# Fitting an antibody to the helical face of an ABM domain protein

A surface that mixes acidic side chains with leucines poses a double problem: a binder has to cover the nonpolar patches without leaving the carboxylates stripped of water and unpaired. This mostly helical site, on an ABM domain-containing protein from Gammaproteobacteria, is such a surface.

Target sequence: MPTLPSDSVCSLAPVFAIQPDQVEAFKRLGEAMLQRTQSEPGCLYYGFCYDGATARCREGYRDAQALLAHLDNVGDLLEQAQAIATLERFEVFGAADQLEQLREPLAALNARFFVMAEGFRR

Starting antibody Fv: VH: QVQLVQSGAEVKKPGSSVKVSCKASGYDLYFGRIHWVRQAPGQGLEWIGVIRPVVDYTAYNQKFKGRATITADKSTSTAYMELSSLRSEDTAVYYCARIIFPLLASPNNHAVWGQGTLVTVSS VL: QIQLTQSPSSLSASVGDRVTITCSASSSVNLYYWYQQKPGKAPKAWIYKASNLASGVPSRFSGSGSGTDYTLTISSLQPEDFATYYCQQSSSDPLTFGGGTKVEIK

Co-folded model of the target and the binder:
Amino acid sequence: MPTLPSDSVCSLAPVFAIQPDQVEAFKRLGEAMLQRTQSEPGCLYYGFCYDGATARCREGYRDAQALLAHLDNVGDLLEQAQAIATLERFEVFGAADQLEQLREPLAALNARFFVMAEGFRR
Amino acid sequence: QVQLVQSGAEVKKPGSSVKVSCKASGYDLYFGRIHWVRQAPGQGLEWIGVIRPVVDYTAYNQKFKGRATITADKSTSTAYMELSSLRSEDTAVYYCARIIFPLLASPNNHAVWGQGTLVTVSS
Amino acid sequence: QIQLTQSPSSLSASVGDRVTITCSASSSVNLYYWYQQKPGKAPKAWIYKASNLASGVPSRFSGSGSGTDYTLTISSLQPEDFATYYCQQSSSDPLTFGGGTKVEIK
């Protein structure tokens, strides 16, 4: 049992639908968010991914507080992104005790929470 | 249950400095932020600056650049604002505030202000 | 930086009156706070994101607006509503505040 630790990461999976003429502007905001996120000690991975005018971000955080610190860190850029894109989904994954800390703070984003059943992370 | 408790009132001479403290409880200051705002007697609110400890970030209103220094001590959960080269027009109540970015604000998670610290600068 | 102009700077009104306070921004902002401040006290968050009441704020208060023009309305003024109200933008640093509107009893 002992060779792989349980997956304790709090991960966030946004989906943005970008306005047709705003894809390059959104990518500039994504790059700005990436650069700002690099200084967050609690961010474990972070990157925007694109399929045409659909953007997603692969992002994981050490715990609920690190996730909240990230949203505060990039909050102004995230507001600018929502002026040129619709946040179609905002999904959060993690251990039950971590997600309980996120339910009230993320209510404004209509977050949907998925409690981790079993998992590992190398 | 976020609370911000500030140090007591101070009387200062022109040309001196003041350092106001703001002890935070109910959230982790390291992962949060603290704004500093002042209000001269009979006047409105004026933003001084902000600190975000986790990312080692500070920003200042250009009016105060060079005179204001905002710091934080993680071990005591305390933020500080120091204003140097004081003048009589610096007489004001100085507030610290945790202002949640509006996108993330909710009915119970929004702006919380300290009680204020009166700084009087007189010759 | 974004300038916020509040109007009026002061007003006198009677208990039961409808009161409207405006906040105009020099450029478009997406989200606003409104604060209530009583003499000798720190500001209190009253309305967040332009139109949402903070916990414990009476339903006679409302906020509306978008872009550059925002309003705070008190549908039926009560004695405890006499205070100074400030709008604040938080779309970018520096944070800026309106000049305030003092609501006094007539």

Heavy and light chain residues carry the prefixes H: and L:, target residues have none, and numbering is sequential along each chain. Every structure and every change in binding described here is computed by a model, not measured. Each mutant is made from the parent sequence, the best design up to that point, and compared with it.

## The second loops and CDR-H3

What happens with H:R52Y + L:K49P, in CDR-H2 and CDR-L2?

Result: The mutant is far less likely to bind, by the model. H:R52 forms a salt bridge with D72 and a hydrogen bond with N73, while L:K49 only grazes A108. Tyrosine cannot supply that charge, and proline may distort its loop, but the mutant cannot be placed reliably on the target, so the cause is uncertain.

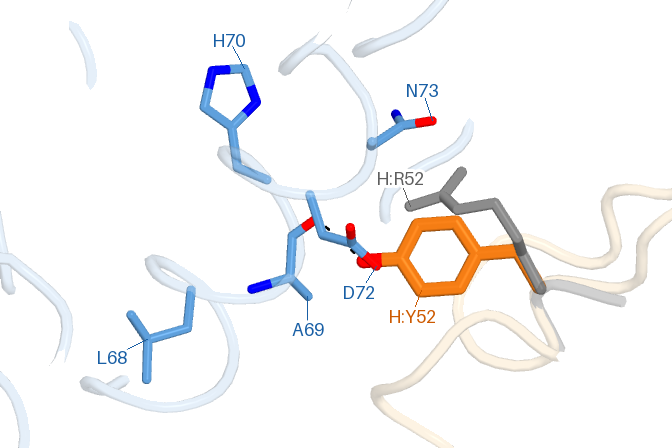
H:R52Y is shown with the old side chain in gray, the new one in orange, and target residues L68, A69, H70, D72 and N73 in blue. Each close-up shows one of several predicted models, with close polar atoms joined by dashes; some don't hold up in repeat predictions, and the text doesn't count them.

What does L:K49V do on its own?

Result: It underperforms in silico. The lysine's faint contact with A108 disappears, and valine finds no lasting partner. So small a contact explains little, though losing a positive charge near an acidic surface may matter.

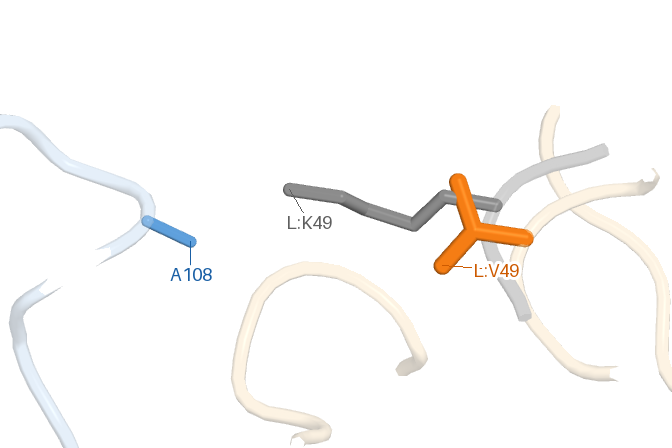
L:K49V is shown with target residue A108.

How does H:L104T + L:L31I, in CDR-H3 and CDR-L1, fare?

Result: A much weaker binder is expected. H:L104 rests against L71, whereas L:L31 has no consistent contact. The mutant yields no dependable structure of the complex, but a small polar threonine plausibly covers L71 poorly.

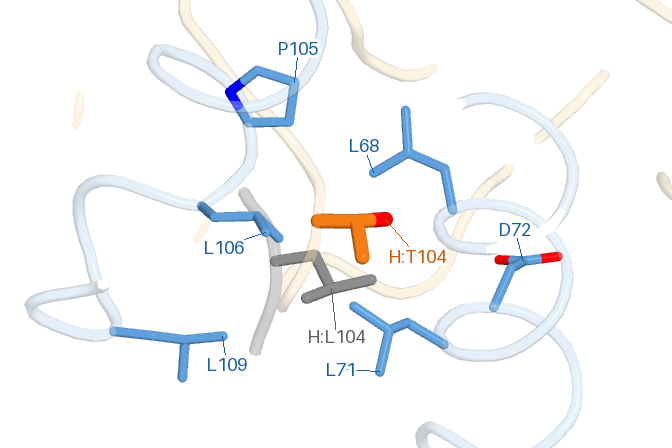
H:L104T appears among target residues L68, L71, D72, P105, L106 and L109.

## The light chain loops and the rim of the site

What follows from L:N30R + L:S92T, in CDR-L1 and CDR-L3?

Result: This mutant outperforms the starting design in silico and becomes the parent sequence. Where L:N30 only brushes E79, the longer arginine hydrogen-bonds to its backbone and brings positive charge to an acidic region. L:T92 gains a faint contact with D76. Elsewhere, H:R33 and H:F101 settle against D72, while the hydrogen bonds from H:R33 to the D72 backbone and from H:R52 to N73 are lost. Arginine looks the likelier contributor, but neither mutation is tested alone.

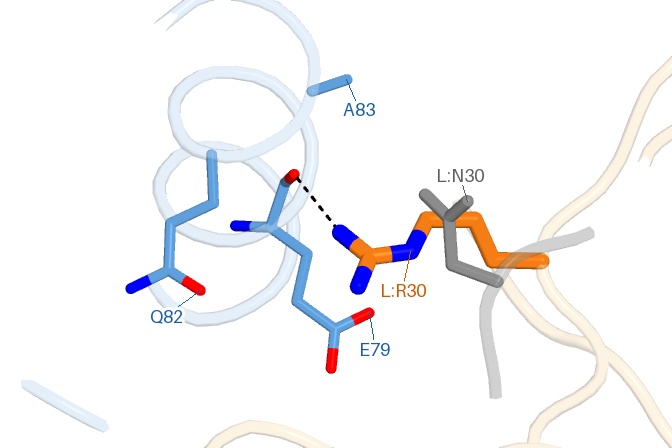
L:N30R is drawn with target residues E79, Q82 and A83.

What about H:V55T + L:N52T, in CDR-H2 and CDR-L2?

Result: Predicted binding is about the same, and the parent sequence stays. Threonine resembles valine in shape and keeps the contacts of H:V55 with S39 and E40. Neighboring H:V54 shifts from P41 to A69, and neither L:N52 nor L:T52 steadily engages the target.

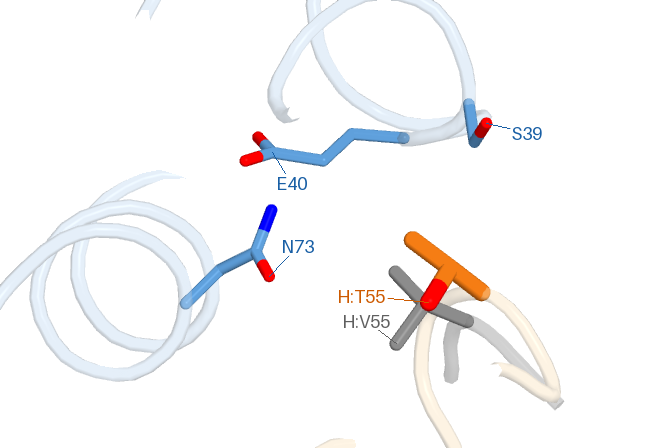
H:V55T is shown with target residues S39, E40 and N73.

How does the model respond to L:A50T in CDR-L2?

Result: The mutant is less likely to bind, by the model. Neither side chain holds a target contact, so the effect is presumably indirect. H:L104 loses its contact with L109, and a new salt bridge from L:R30 to E79 apparently does not compensate.

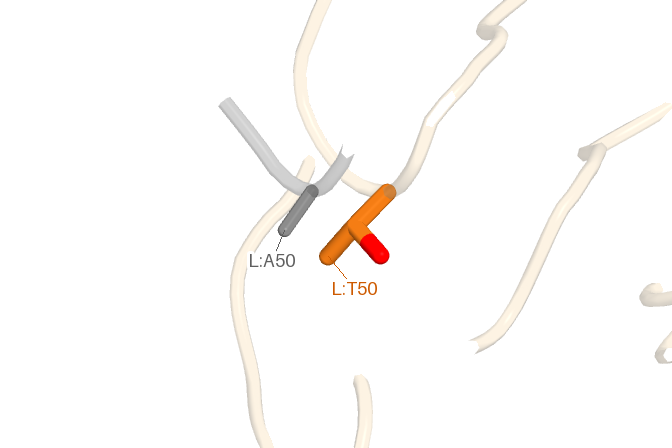
L:A50T is shown with no target residue near enough to draw.

## CDR-H1 and CDR-H3 along the helices

What is the effect of H:F31H + L:Y32P, in the first loop of each chain?

Result: It is expected to be a weaker binder. Histidine preserves the contacts of H:F31 with Q65 and A69, but proline gives up the hydrogen bond and packing that L:Y32 makes with E79. This points toward the light chain mutation without isolating it.

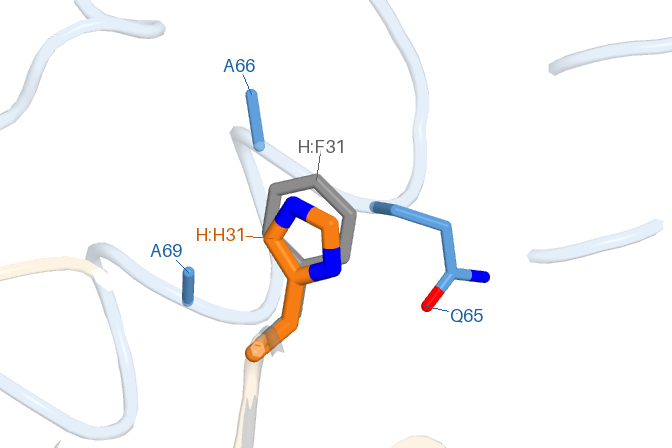
H:F31H appears with target residues Q65, A66 and A69.

And H:F31K + H:R33Y, both in CDR-H1?

Result: This pair underperforms by a wide margin in silico. In the parent sequence, H:F31 lies against Q65 and A69, and H:R33 forms a salt bridge with D72. The model finds no convincing arrangement for the mutant. Removing the charged partner of D72 is a plausible cause, as is putting a charge beside nonpolar A69.

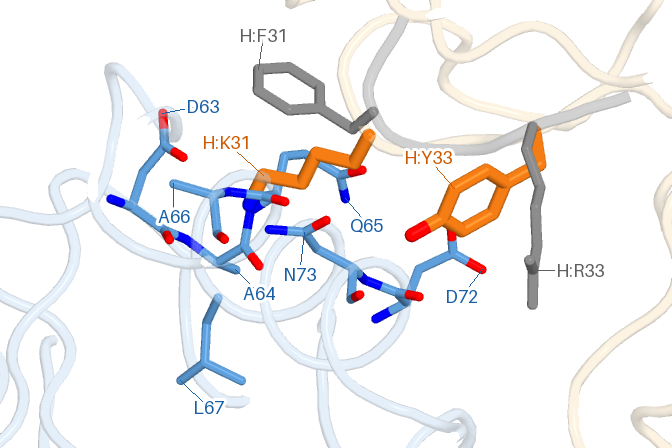
H:F31K + H:R33Y is laid onto the earlier design's pose, with target residues including Q65, A66, D72 and N73.

What comes of H:L104V + H:A105I, neighbors in CDR-H3?

Result: Binding is predicted to be far weaker. H:L104 spans L71 and L109, while H:A105 just reaches A108. The mutant's placement is too uncertain to read contacts from. Valine, like threonine before it, is shorter than leucine and branches near the backbone, so reach may matter here, although the bulkier H:I105 could also be responsible.

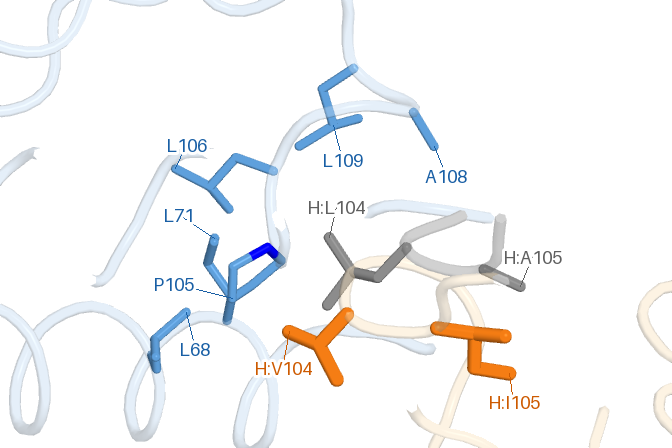
H:L104V + H:A105I is drawn with target residues L68, L71, P105, L106, A108 and L109.

How does H:F31T + H:N108H, in CDR-H1 and CDR-H3, compare?

Result: It underperforms the parent sequence in silico. Threonine keeps A69 but loses Q65, and H:L103 stops packing against E79. Those losses may outweigh the gains: closer contact of H:H108 with E104 and of L:T92 with D76, and a restored hydrogen bond from H:R33 to the D72 backbone.

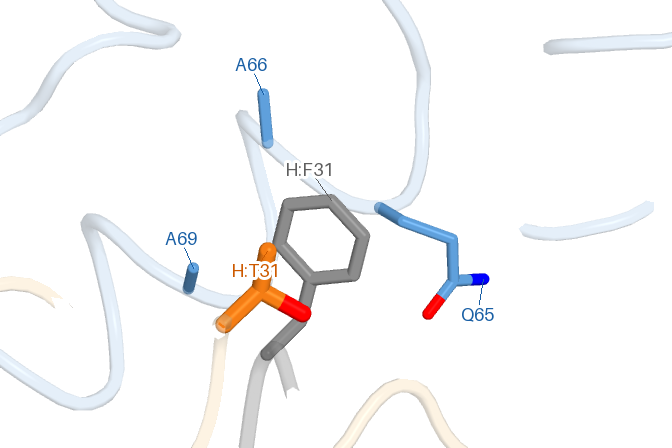
H:F31T is shown with target residues Q65, A66 and A69.

What does H:F101H + H:N108Q do within CDR-H3?

Result: By the model, binding becomes less likely. H:F101 covers D72, G75 and D76. Histidine instead lies against G75 and E79 and makes backbone-mediated hydrogen bonds with D72 and D76, while H:Q108 still only skims E104. H:R52 regains its bond to N73, but H:L104 trades L109 for D72, and H:R33 packs less against D72. Glycine leaves a flat patch on a helix, which may suit a nonpolar ring better than extra hydrogen bonds.

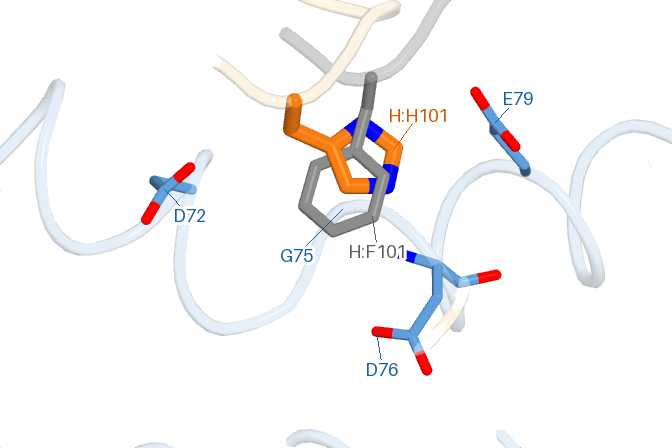
H:F101H appears with target residues D72, G75, D76 and E79.

## The light chain edge

What happens with L:R30H + L:S91I, in CDR-L1 and CDR-L3?

Result: A weaker binder is expected. The hydrogen bond from L:R30 to the E79 backbone goes, as does the glancing contact of L:S91 with Q80, and neither replacement finds a steady partner. Histidine, shorter and mostly neutral, probably cannot stand in for arginine.

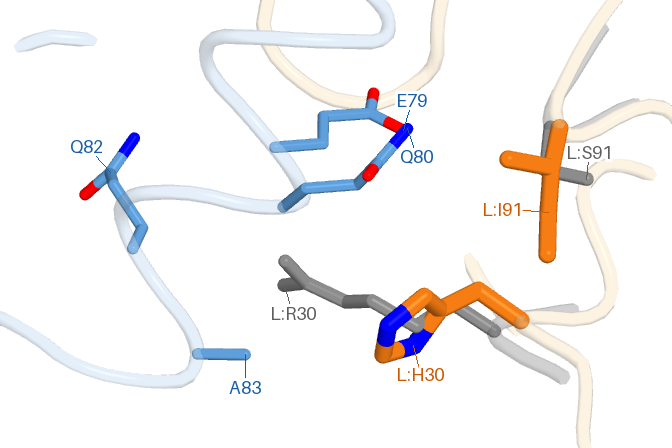
L:R30H + L:S91I is shown with target residues E79, Q80, Q82 and A83.

## Across the heavy chain loops

How does H:F31V + H:R52K, in CDR-H1 and CDR-H2, fare?

Result: The mutant is more likely to bind, by the model, and both mutations join the parent sequence. Valine keeps Q65 and exchanges A69 for L68, a good nonpolar partner. Lysine, like the arginine it replaces, sits near the positive R36, but it also hydrogen-bonds to N73. H:R33 recovers its bond to the D72 backbone, and H:V54 moves from P41 to A69. The two mutations' contributions cannot be separated.

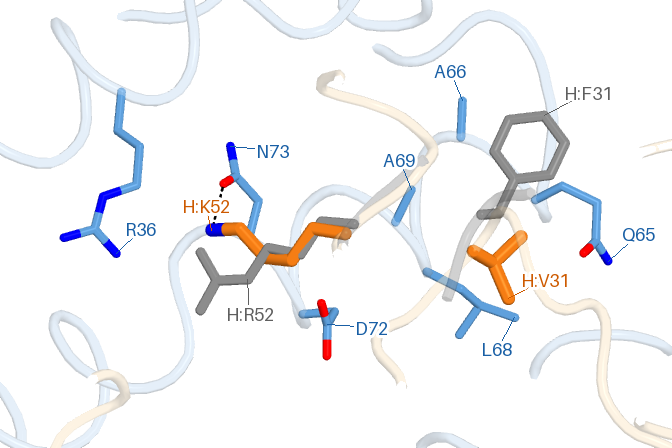
H:F31V + H:R52K is drawn with target residues including R36, Q65, L68, A69, D72 and N73.

What is the effect of H:L103F in CDR-H3?

Result: It outperforms the parent sequence in silico and is carried forward. Phenylalanine retains L78, Q82 and the hydrogen bond from its own backbone to E79. It gives up L109 but adds packing against G75 and E79. The broader ring probably covers the helix better, enough to offset the lost bond from L:Y32 to E79 and the approach of H:R33 to the like-charged R36.

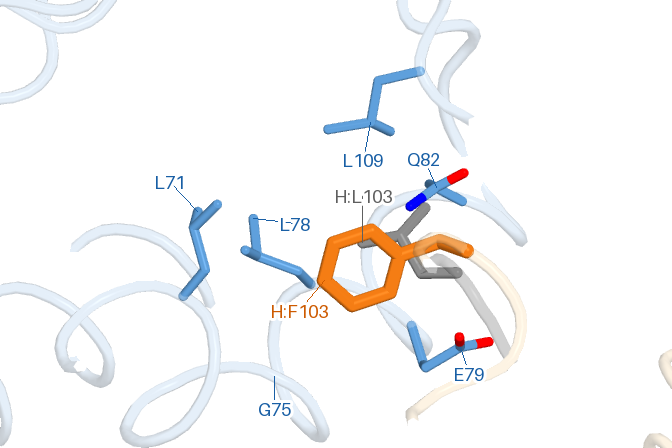
H:L103F appears among target residues L71, G75, L78, E79, Q82 and L109.

What follows from H:D28S + H:Y30D in CDR-H1?

Result: Expected binding is essentially unchanged, and the parent sequence is kept. H:S28 grazes Q65 just as the aspartate does. The packing of H:Y30 against A69 dwindles to faint contacts with Q65 and A69, while H:V54 picks up P41. This edge seems tolerant.

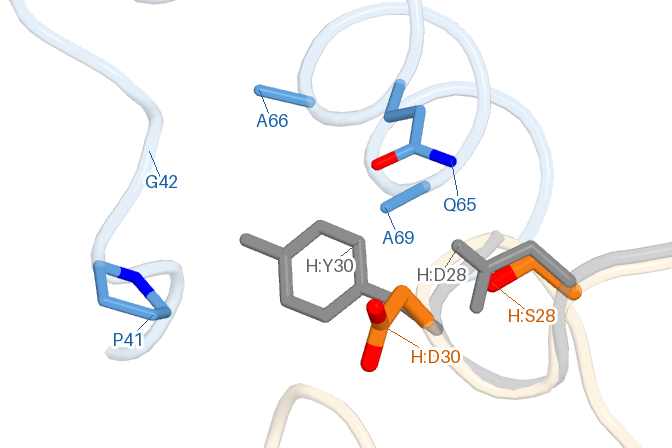
H:D28S + H:Y30D is shown with target residues P41, G42, Q65, A66 and A69.

## The whole interface

The best design carries H:F31V + H:R52K + H:L103F + L:N30R + L:S92T. Its interface is confidently predicted, and it far outperforms the starting design in silico.

Final sequence: VH: QVQLVQSGAEVKKPGSSVKVSCKASGYDLYVGRIHWVRQAPGQGLEWIGVIKPVVDYTAYNQKFKGRATITADKSTSTAYMELSSLRSEDTAVYYCARIIFPFLASPNNHAVWGQGTLVTVSS VL: QIQLTQSPSSLSASVGDRVTITCSASSSVRLYYWYQQKPGKAPKAWIYKASNLASGVPSRFSGSGSGTDYTLTISSLQPEDFATYYCQQSSTDPLTFGGGTKVEIK

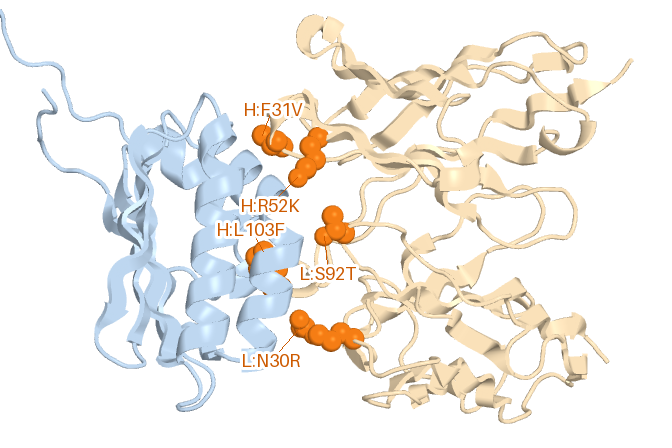
The final complex is shown with the target in pale blue, the binder in pale orange, and side chains that differ from the start as orange spheres.

What does this target want from a binder?

The predictions favor large nonpolar side chains in CDR-H3: H:F101 over G75 and D76, H:F103 across G75, L78, E79 and Q82, and H:L104 reaching L71 and L109. Of the gains, only that of H:L103F is isolated. Around this core they favor positive hydrogen-bond donors, with H:R33 at D72, H:K52 at N73 and L:R30 at E79, along with a compact nonpolar H:V31 against Q65 and L68.

They disfavor L:K49V and L:A50T, even though CDR-L2 hardly meets the target. On the less certain evidence of paired mutations, they also argue against tyrosine in place of H:R33 or H:K52, shortening H:L104, histidine in place of H:F101 or L:R30, polar replacements for H:V31, and proline in place of L:Y32 or L:K49.